# Reading a nanobody interface with a Moritella orphan protein

The target is an orphan protein from Moritella, possibly a single domain of it. The site combines a helical face, carrying target Arg19, Glu23 and Phe26, with a nearby stretch from Leu94 to Pro100.

Target sequence: MLAVEFEILVKDGLALVSRVKQEIRFIRSCNYTQASLDILHTASFNLDSVEDLLNYANELALKNNDVAGEKVLIASHAIKKVQSMLSRQFDAELDCESQPWFENVAANIGICA

Starting nanobody: QVQLVESGGGSVQAGGSLRLSCAASGSSILNYSFGWFRQAPGKEREGVAALGTLTGVRYYADSVKGRFTVSLDNAKNTVYLQMNSLKPEDTALYYCAAAKDIADLISNPEKVNYWGQGTQVTVSA

Folding the sequences together gives this model.
């Protein structure tokens, strides 16, 4: 996978994380129950870790380190887990696996595997 | 470029129901959050409902809570607004909107990325 294509993949993952965090911030402003707020706290903490992991993956890729793809794959699973947890809490009907970024991760990382 | 096409507007008596549809093309609906705005003659455009497509969070204006429901069908790339127990004050031109940040679908129409053309809803007493 070309380095520029990997940087775009990481950038798009960070944008996805940013959008989920924007929705979490909005949910907090709506004064949901304490149980919901605890779940949002956990989700926000996990997404901060995902952001760090994606930035680290990009650093590894700049050094041509083979494990950069593995870090993106771990990040993608963590994002899906957060979305699934939030979807269950708020009774949402979302298809997280249809999102284009996850398909791009599968296509590009799966080639490397 | 995303295109949004509304349908389902029309005339109905008070107490009736309508379902508005917003078909998106040019992108997956999961790349944006979606909302519905409405504008009555002589009034400012106001956010009515919004859906955060990444978490499923839904917002409704106080005037429509319990009567309106926003939803999506990813297979049809379409967002819906189910409007029940309609009142004459719901009469307006209804717009589908797409934005990256759900907050902009509530109070910042100038930051909305894409608008539909609007569909008229008329509720007679």
């Amino acid at each position: 996978m070309l380095a520029v294509e990997f940087e775009i993949l990481v950038k798009d993952g960070l944008a996805l994380v940013s959008r989920v965090k924007q929705e979490i911030r909005f949910i907090r402003s709506c004064n949901y129950t304490q149980a919901s707020l605890d779940i949002l706290h956990t989700a926000s903490f996990n997404l901060d870790s995902v952001e760090d992991l994606l930035n680290y993956a990009n650093e590894l890729a700049l050094k041509n380190n083979d494990v950069a793809g593995e870090k993106v794959l771990i990040a993608s699973h963590a994002i899906k887990k957060v979305q699934s947890m939030l979807s269950r809490q708020f009774d949402a009907e979302l298809d997280c696996e249809s999102q284009p970024w996850f398909e791009n991760v599968a296509a590009n990382i799966g080639i490397c595997a | 470029q995303v295109q949004l096409v509304e349908s389902g507007g029309g005339s109905v008596q008070a107490g009736g129901s309508l379902r508005l549809s917003c078909a998106a093309s040019g992108s997956s609906i999961l790349n944006y959050s979606f909302g519905w705005f409405r504008q009555a003659p002589g009034k400012e455009r106001e956010g009515v409902a919004a859906l955060g497509t990444l978490t499923g969070v839904r917002y409704y204006a106080d005037s429509v809570k319990g009567r309106f429901t926003v939803s999506l069908d990813n297979a049809k790339n379409t967002v819906y607004l189910q409007m029940n127990s309609l009142k004459p004050e719901d009469t307006a031109l209804y717009y589908c909107a797409a934005a990256k940040d759900i907050a902009d679908l509530i109070s910042n129409p100038e930051k909305v990325n894409y608008w539909g053309q609007g569909t008229q809803v008329t509720v007679s007493a």

Numbering runs sequentially along each chain, not by an antibody scheme. All structures and binding outcomes here are computed, not measured. Replacements are always in the binder, and each variant is built on and compared with the reference, the best design so far.

## The CDR1 and CDR2 loops

Does predicted binding rise after T53V/R58H?

Result: No, it falls sharply, and no reliable pose emerges. In the reference, binder Thr53 hydrogen-bonds through backbone to target Glu23, while binder Arg58 only grazes the target. Valine keeps the backbone atoms, so these contacts do not explain the loss.

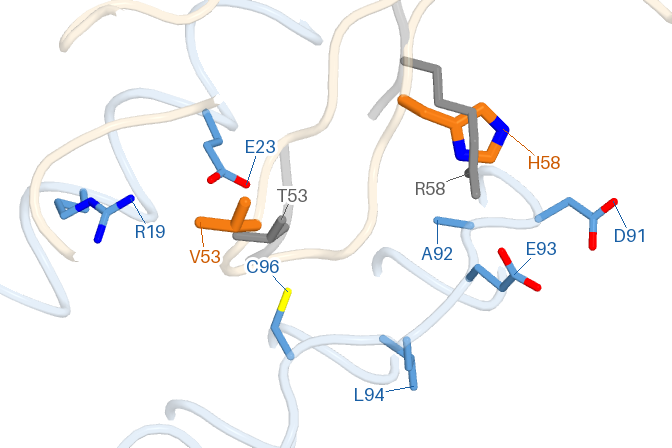
T53V/R58H near target Arg19, Glu23 and Asp91 to Leu94, with old side chains gray, new ones orange and target residues blue. Here and below, any dashes link polar atoms that lie close in one sampled model; the discussion ignores those that don't recur across predictions.

What does N31T/V57M do to predicted binding?

Result: It greatly impairs predicted binding, leaving the pose uncertain. Binder Asn31 normally makes a backbone hydrogen bond to target Arg19, and binder Val57 rests against target Phe26 and Ile27. Methionine may be too long there, but either replacement could be responsible.

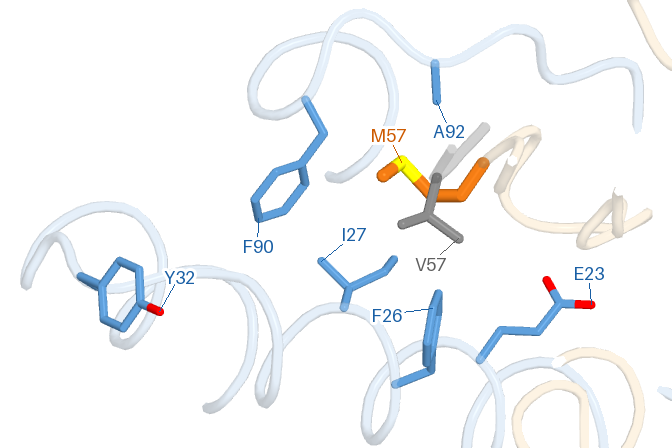
V57M near target Phe26, Ile27 and Phe90.

After N31Y/V57I, is the binder predicted to attach better?

Result: No, it is predicted to attach far less well, again without a dependable pose. Isoleucine adds just one carbon beside target Phe26 and Ile27, while tyrosine puts a large ring where the binder meets target Arg19. Their effects cannot be separated.

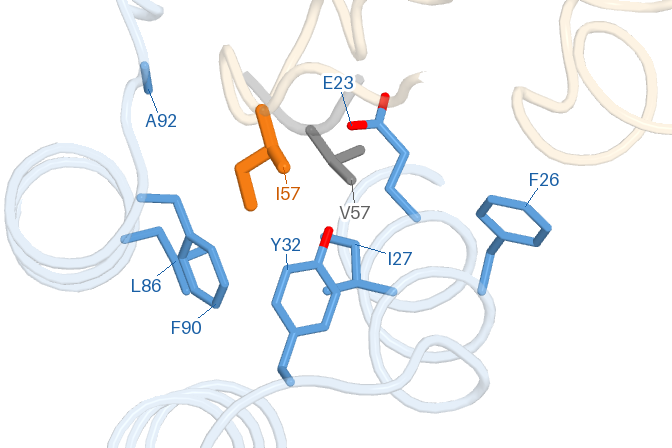
V57I near target Phe26, Ile27 and Leu86.

Judge the L30Y/S107Y variant: does predicted binding drop?

Result: No, predicted binding climbs greatly, and this becomes the reference. Like the leucine, binder Tyr30 touches target Gln99 and makes a backbone hydrogen bond to Arg19. It also packs against target Asp95 and hydrogen-bonds to its backbone. Binder Ser28 gains contact with target Pro100, and binder Thr55 with target Ile27. Position 107, in CDR3, has no lasting contact before or after, so Tyr30 is the likelier contributor, though this pair cannot prove it.

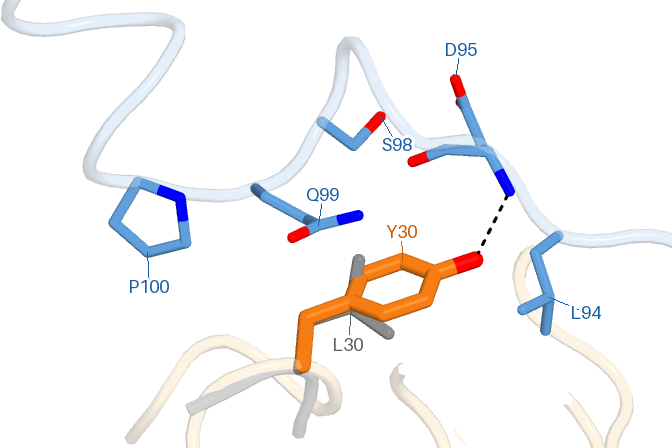
L30Y near target Asp95, Ser98, Gln99 and Pro100.

## Around target Arg19 and Glu23

Does predicted binding rise after G52H?

Result: No, it falls steeply, and the binder cannot be placed with confidence. Binder Gly52 just brushes target Glu23. A histidine ring probably finds no room there, or distorts the start of CDR2.

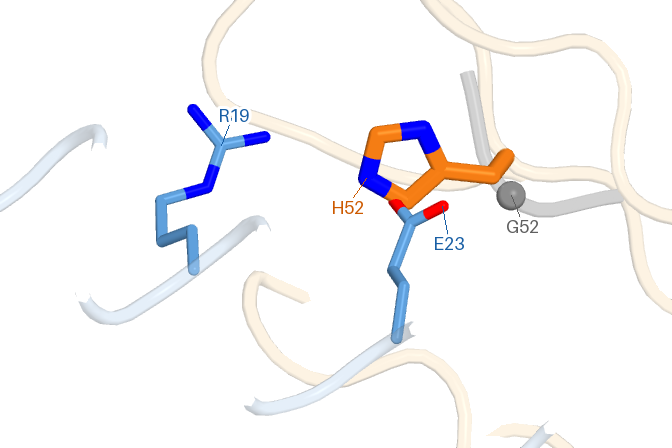
G52H laid onto the reference pose, near target Arg19 and Glu23.

What effect does S28K/T53S have on predicted binding?

Result: It impairs predicted binding. Binder Ser53 makes a backbone hydrogen bond to target Glu23, which Thr53 only skims in this reference. However, binder Lys28 loses the serine's contact with target Pro100, and binder Tyr30 gives up its bond to target Asp95 and its packing against Gln99. New contacts elsewhere apparently fail to compensate.

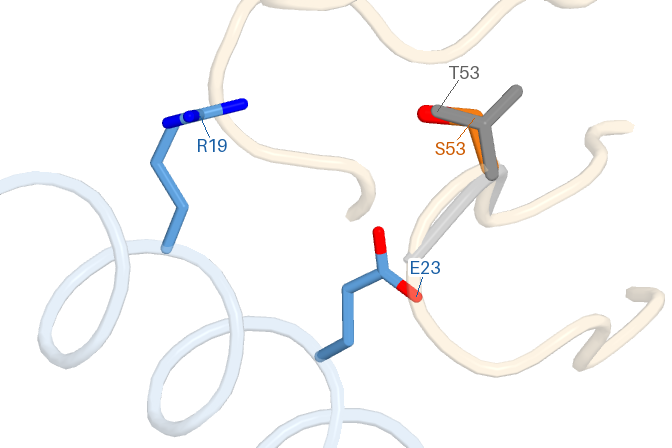
T53S near target Arg19 and Glu23.

Is the binder expected to attach better after Y32L/R58G?

Result: No, it is expected to attach much less well. Binder Tyr32 and Arg58 lose their faint contacts with target Arg19 and Phe90, respectively. Binder Ser28 also leaves target Pro100, and binder Tyr30 loses its bond to target Asp95. The replaced side chains may help shape the loops.

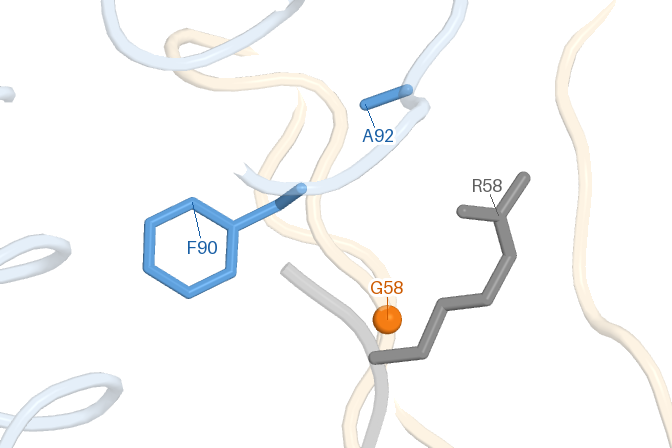
R58G near target Phe90 and Ala92.

Consider T55F: does predicted binding drop?

Result: Yes, predicted binding drops heavily, with no trustworthy pose. Binder Thr55 hydrogen-bonds to target Glu23 through both backbone and side chain, and nestles against Ile27 and Leu86. Phenylalanine removes the hydroxyl and probably overfills this space.

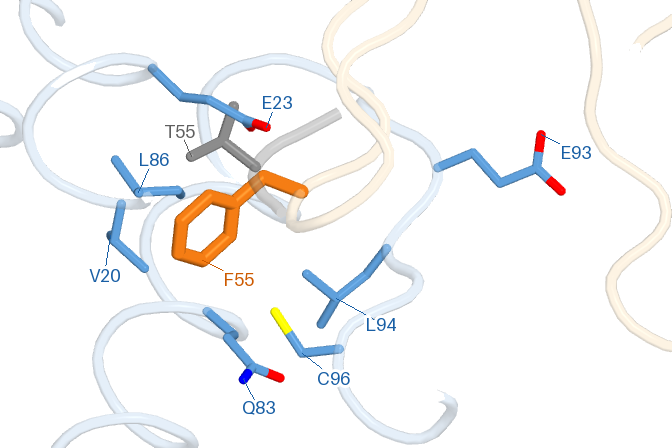
T55F near target Val20, Glu23, Gln83 and Leu86.

Does predicted binding rise with Y32D/L54D?

Result: No, it falls a long way, and no pose is convincing. Binder Leu54 normally lies against target Leu16, Arg19, Val20 and Glu23. Aspartate would put a charge into that partly hydrophobic patch, close to another acid. Losing the binder's Tyr32 ring may also matter.

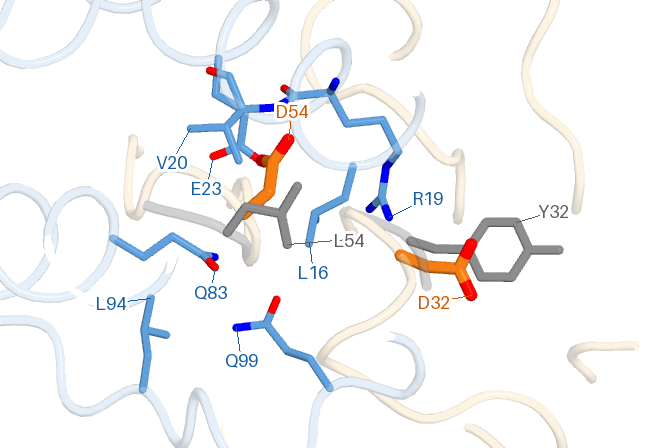
Y32D/L54D laid onto the reference pose, near target Leu16, Arg19, Val20 and Glu23.

## The aromatic patch and the CDR1 side

What does S28A/V57L do to modelled binding?

Result: It weakens modelled binding. Binder Leu57 keeps target Ile27 and reaches Phe90, but loses the valine's contacts with target Phe26 and Tyr32. Binder Ala28 no longer holds target Pro100, and binder Tyr30 loses its bond to target Asp95. Either replacement could cause the decline.

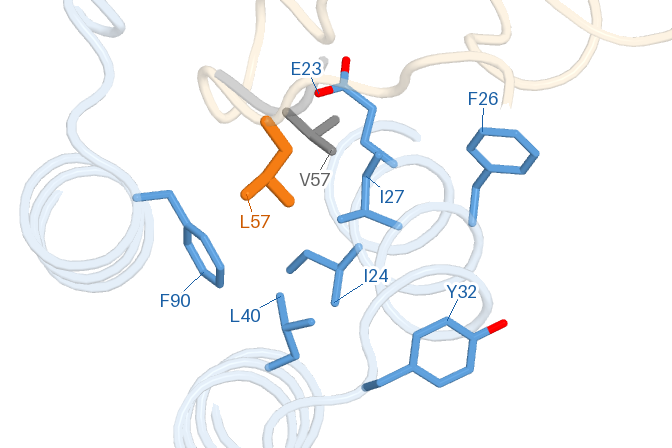
V57L near target Phe26, Ile27, Tyr32 and Phe90.

After Y32E, is the binder predicted to attach better than before?

Result: No, it is predicted to attach far less well. An acid near target Arg19 might seem attractive, but binder Glu32 makes no stable contact. Binder Tyr30 loses its hydrogen bonds to target Arg19 and Asp95, and binder Ser28 leaves target Pro100. The ring at position 32 probably supports CDR1, which would also fit the leucine and aspartate variants.

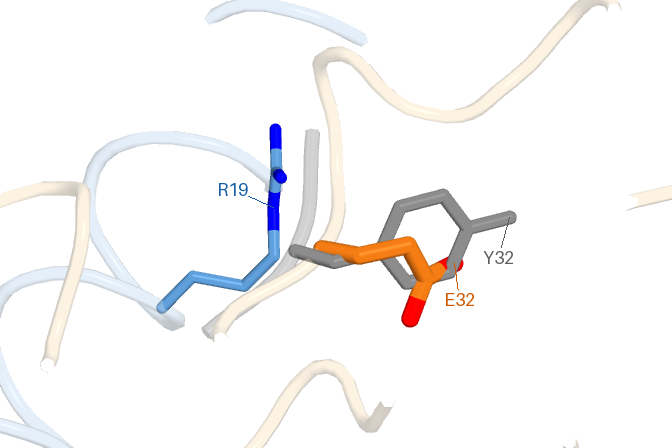
Y32E near target Arg19.

Judge the S33D/V112I variant: does predicted binding drop?

Result: No, predicted binding climbs, and both replacements enter the reference. Binder Asp33 trades the serine's hydrogen bond to target Glu23 for a salt bridge with Arg19, which may outweigh sitting beside the like charge of Glu23. Binder Tyr32 gains a backbone hydrogen bond to target Arg19. Binder Val57 now touches target Phe90, and binder Arg58 bonds to that residue's backbone. Position 112 makes no lasting contact either way, though an indirect contribution remains possible.

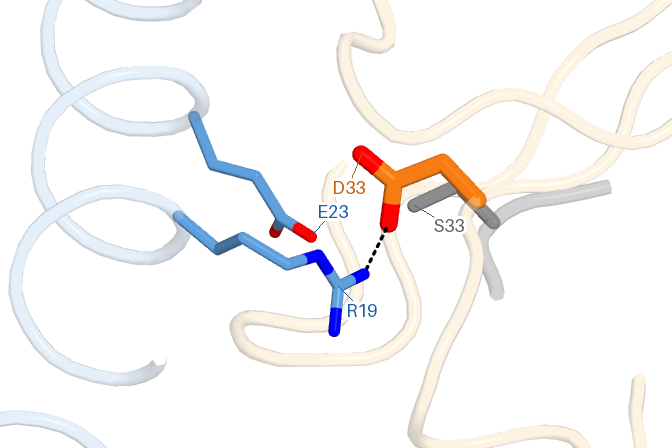
S33D near target Arg19 and Glu23.

Does predicted binding rise after T53D?

Result: No, it falls sharply, and the pose becomes unreliable. Binder Thr53 makes a backbone hydrogen bond to target Glu23, which aspartate could repel. Since the uncharged valine and serine variants also fare worse, threonine's particular shape and hydroxyl may matter too.

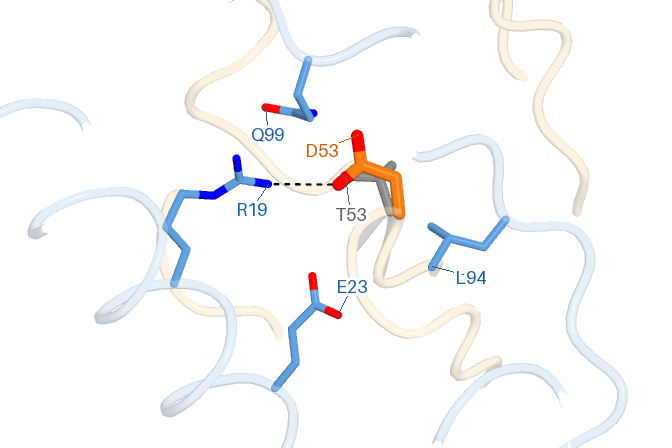
T53D near target Arg19 and Glu23.

## The outer contacts and the CDR2 core

What effect does Y30N/R58K have on predicted binding?

Result: It severely impairs predicted binding. Binder Asn30 keeps contact with target Arg19 and Gln99 but loses the bond to Asp95. Binder Lys58 retains arginine's charge yet misses its hydrogen bond to target Phe90, from which binder Val57 also separates. Both edges of the interface lose contacts.

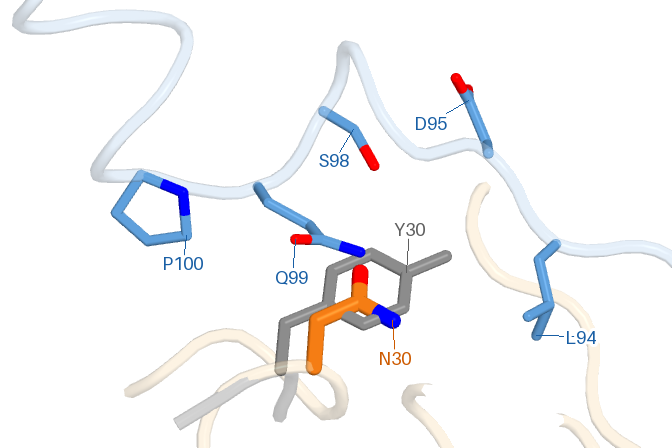
Y30N near target Asp95, Ser98 and Gln99.

Is the binder expected to attach better after T55M/I102F?

Result: No, it is expected to attach much less well, with no credible pose. Methionine lacks the hydroxyl that binder Thr55 offers target Glu23. In CDR3, phenylalanine may crowd the spot where binder Ile102 meets target Glu23 and Phe26, but its share is unknown.

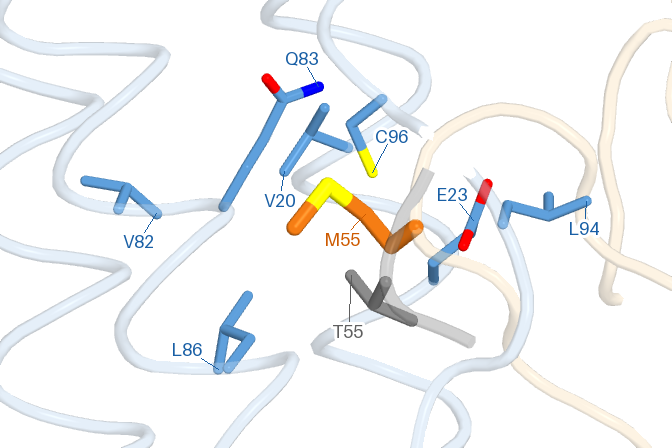
T55M near target Val20, Glu23 and Leu86.

Consider G56M: does predicted binding drop?

Result: No, predicted binding climbs, making this the reference. Binder Gly56 only grazes the target, whereas methionine packs against target Ser87, Ala92 and Leu94. Its flexible, nonpolar chain appears to fill unused space. The gain comes even though binder Tyr30 loses its bond to target Asp95.

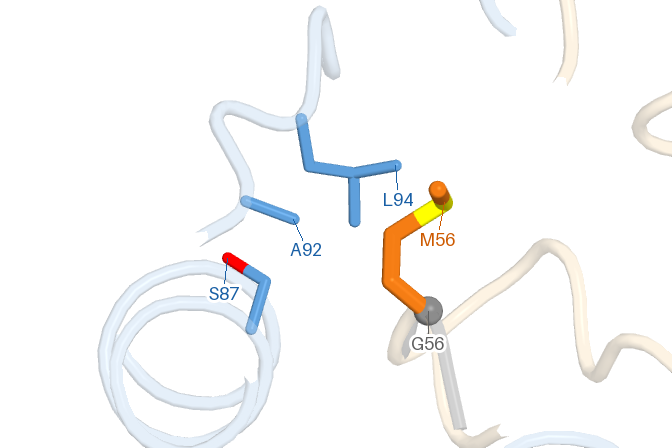
G56M near target Ser87, Ala92 and Leu94.

Does predicted binding rise after Y30N alone?

Result: No, it falls steeply. Binder Asn30 preserves the backbone hydrogen bond to target Arg19 and contact with Gln99, but loses Ser98. This reference already lacks the Asp95 bond, so tyrosine's value probably lies largely in the broad surface of its ring.

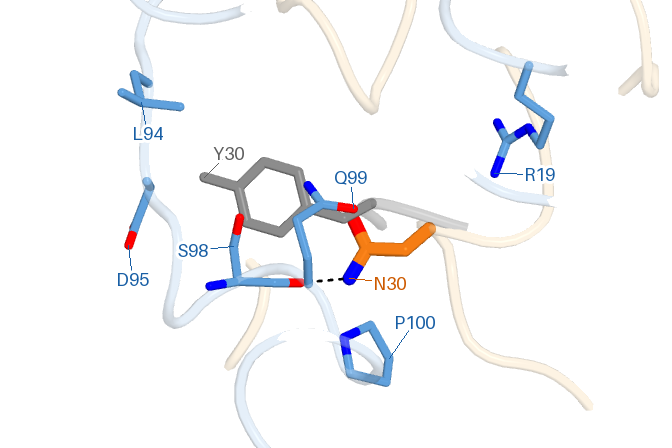
Y30N near target Arg19, Ser98 and Gln99.

What does T55I/R58Q do to modelled binding?

Result: It greatly weakens modelled binding, leaving no dependable pose. Isoleucine is branched like binder Thr55, but its side chain cannot hydrogen-bond to target Glu23. Glutamine is shorter than binder Arg58 and may not reach the backbone of target Phe90. Either loss could matter.

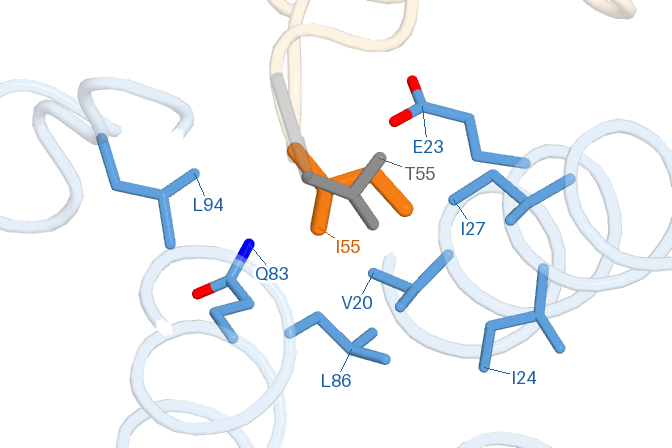
T55I near target Glu23, Ile27 and Leu86.

After T53R/D101Q, is the binder predicted to attach better?

Result: No, it is predicted to attach far less well, and its placement is uncertain. Arginine could in principle pair with target Glu23, but it is much bulkier than binder Thr53 and brings positive charge near target Arg19. D101Q also alters the CDR3 residue resting against target Gln22, so the cause is unresolved.

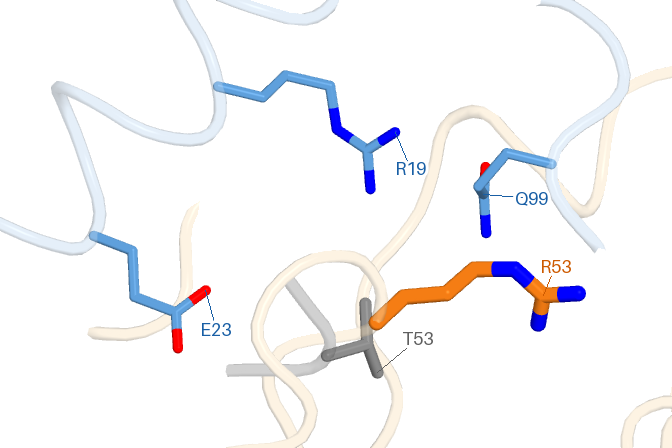
T53R near target Arg19, Glu23 and Gln99.

## The whole interface

The best design carries L30Y/S33D/G56M/S107Y/V112I. It is predicted to bind far better than the starting nanobody, with a confidently modelled interface.

Final sequence: QVQLVESGGGSVQAGGSLRLSCAASGSSIYNYDFGWFRQAPGKEREGVAALGTLTMVRYYADSVKGRFTVSLDNAKNTVYLQMNSLKPEDTALYYCAAAKDIADLIYNPEKINYWGQGTQVTVSA

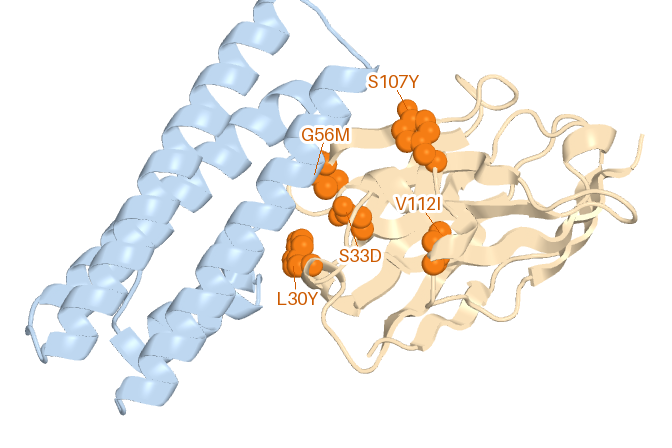
The final complex, with the target pale blue, the binder pale orange and side chains that differ from the start as orange spheres.

At the center, the predictions favor keeping binder Thr53, Leu54 and Thr55 around target Glu23. Leu54 supplies hydrophobic packing, while position 55 appears to need a small side chain with a hydroxyl. Binder Gly52 is best left small, whereas position 56 has room for methionine against target Ser87, Ala92 and Leu94.

In CDR1, they favor tyrosine at 30 against target Ser98 and Gln99, and tyrosine at 32 as a likely loop support. Serine at 28 beside target Pro100 and aspartate at 33 paired with target Arg19 are also favored, though neither is tested alone. Binder Val57, Tyr59, Ile102 and Ile106 cover target Phe26 with hydrophobic side chains, and binder Arg58 reaches the backbone of target Phe90.

The predictions argue against bulk at binder positions 52 and 55, charge at 53 or 54, and giving up the rings at 30 and 32, although some of this evidence comes from paired replacements. An acid seems useful when it actually pairs with target Arg19, as at 33, while merely placing one nearby, as at 32, is not enough.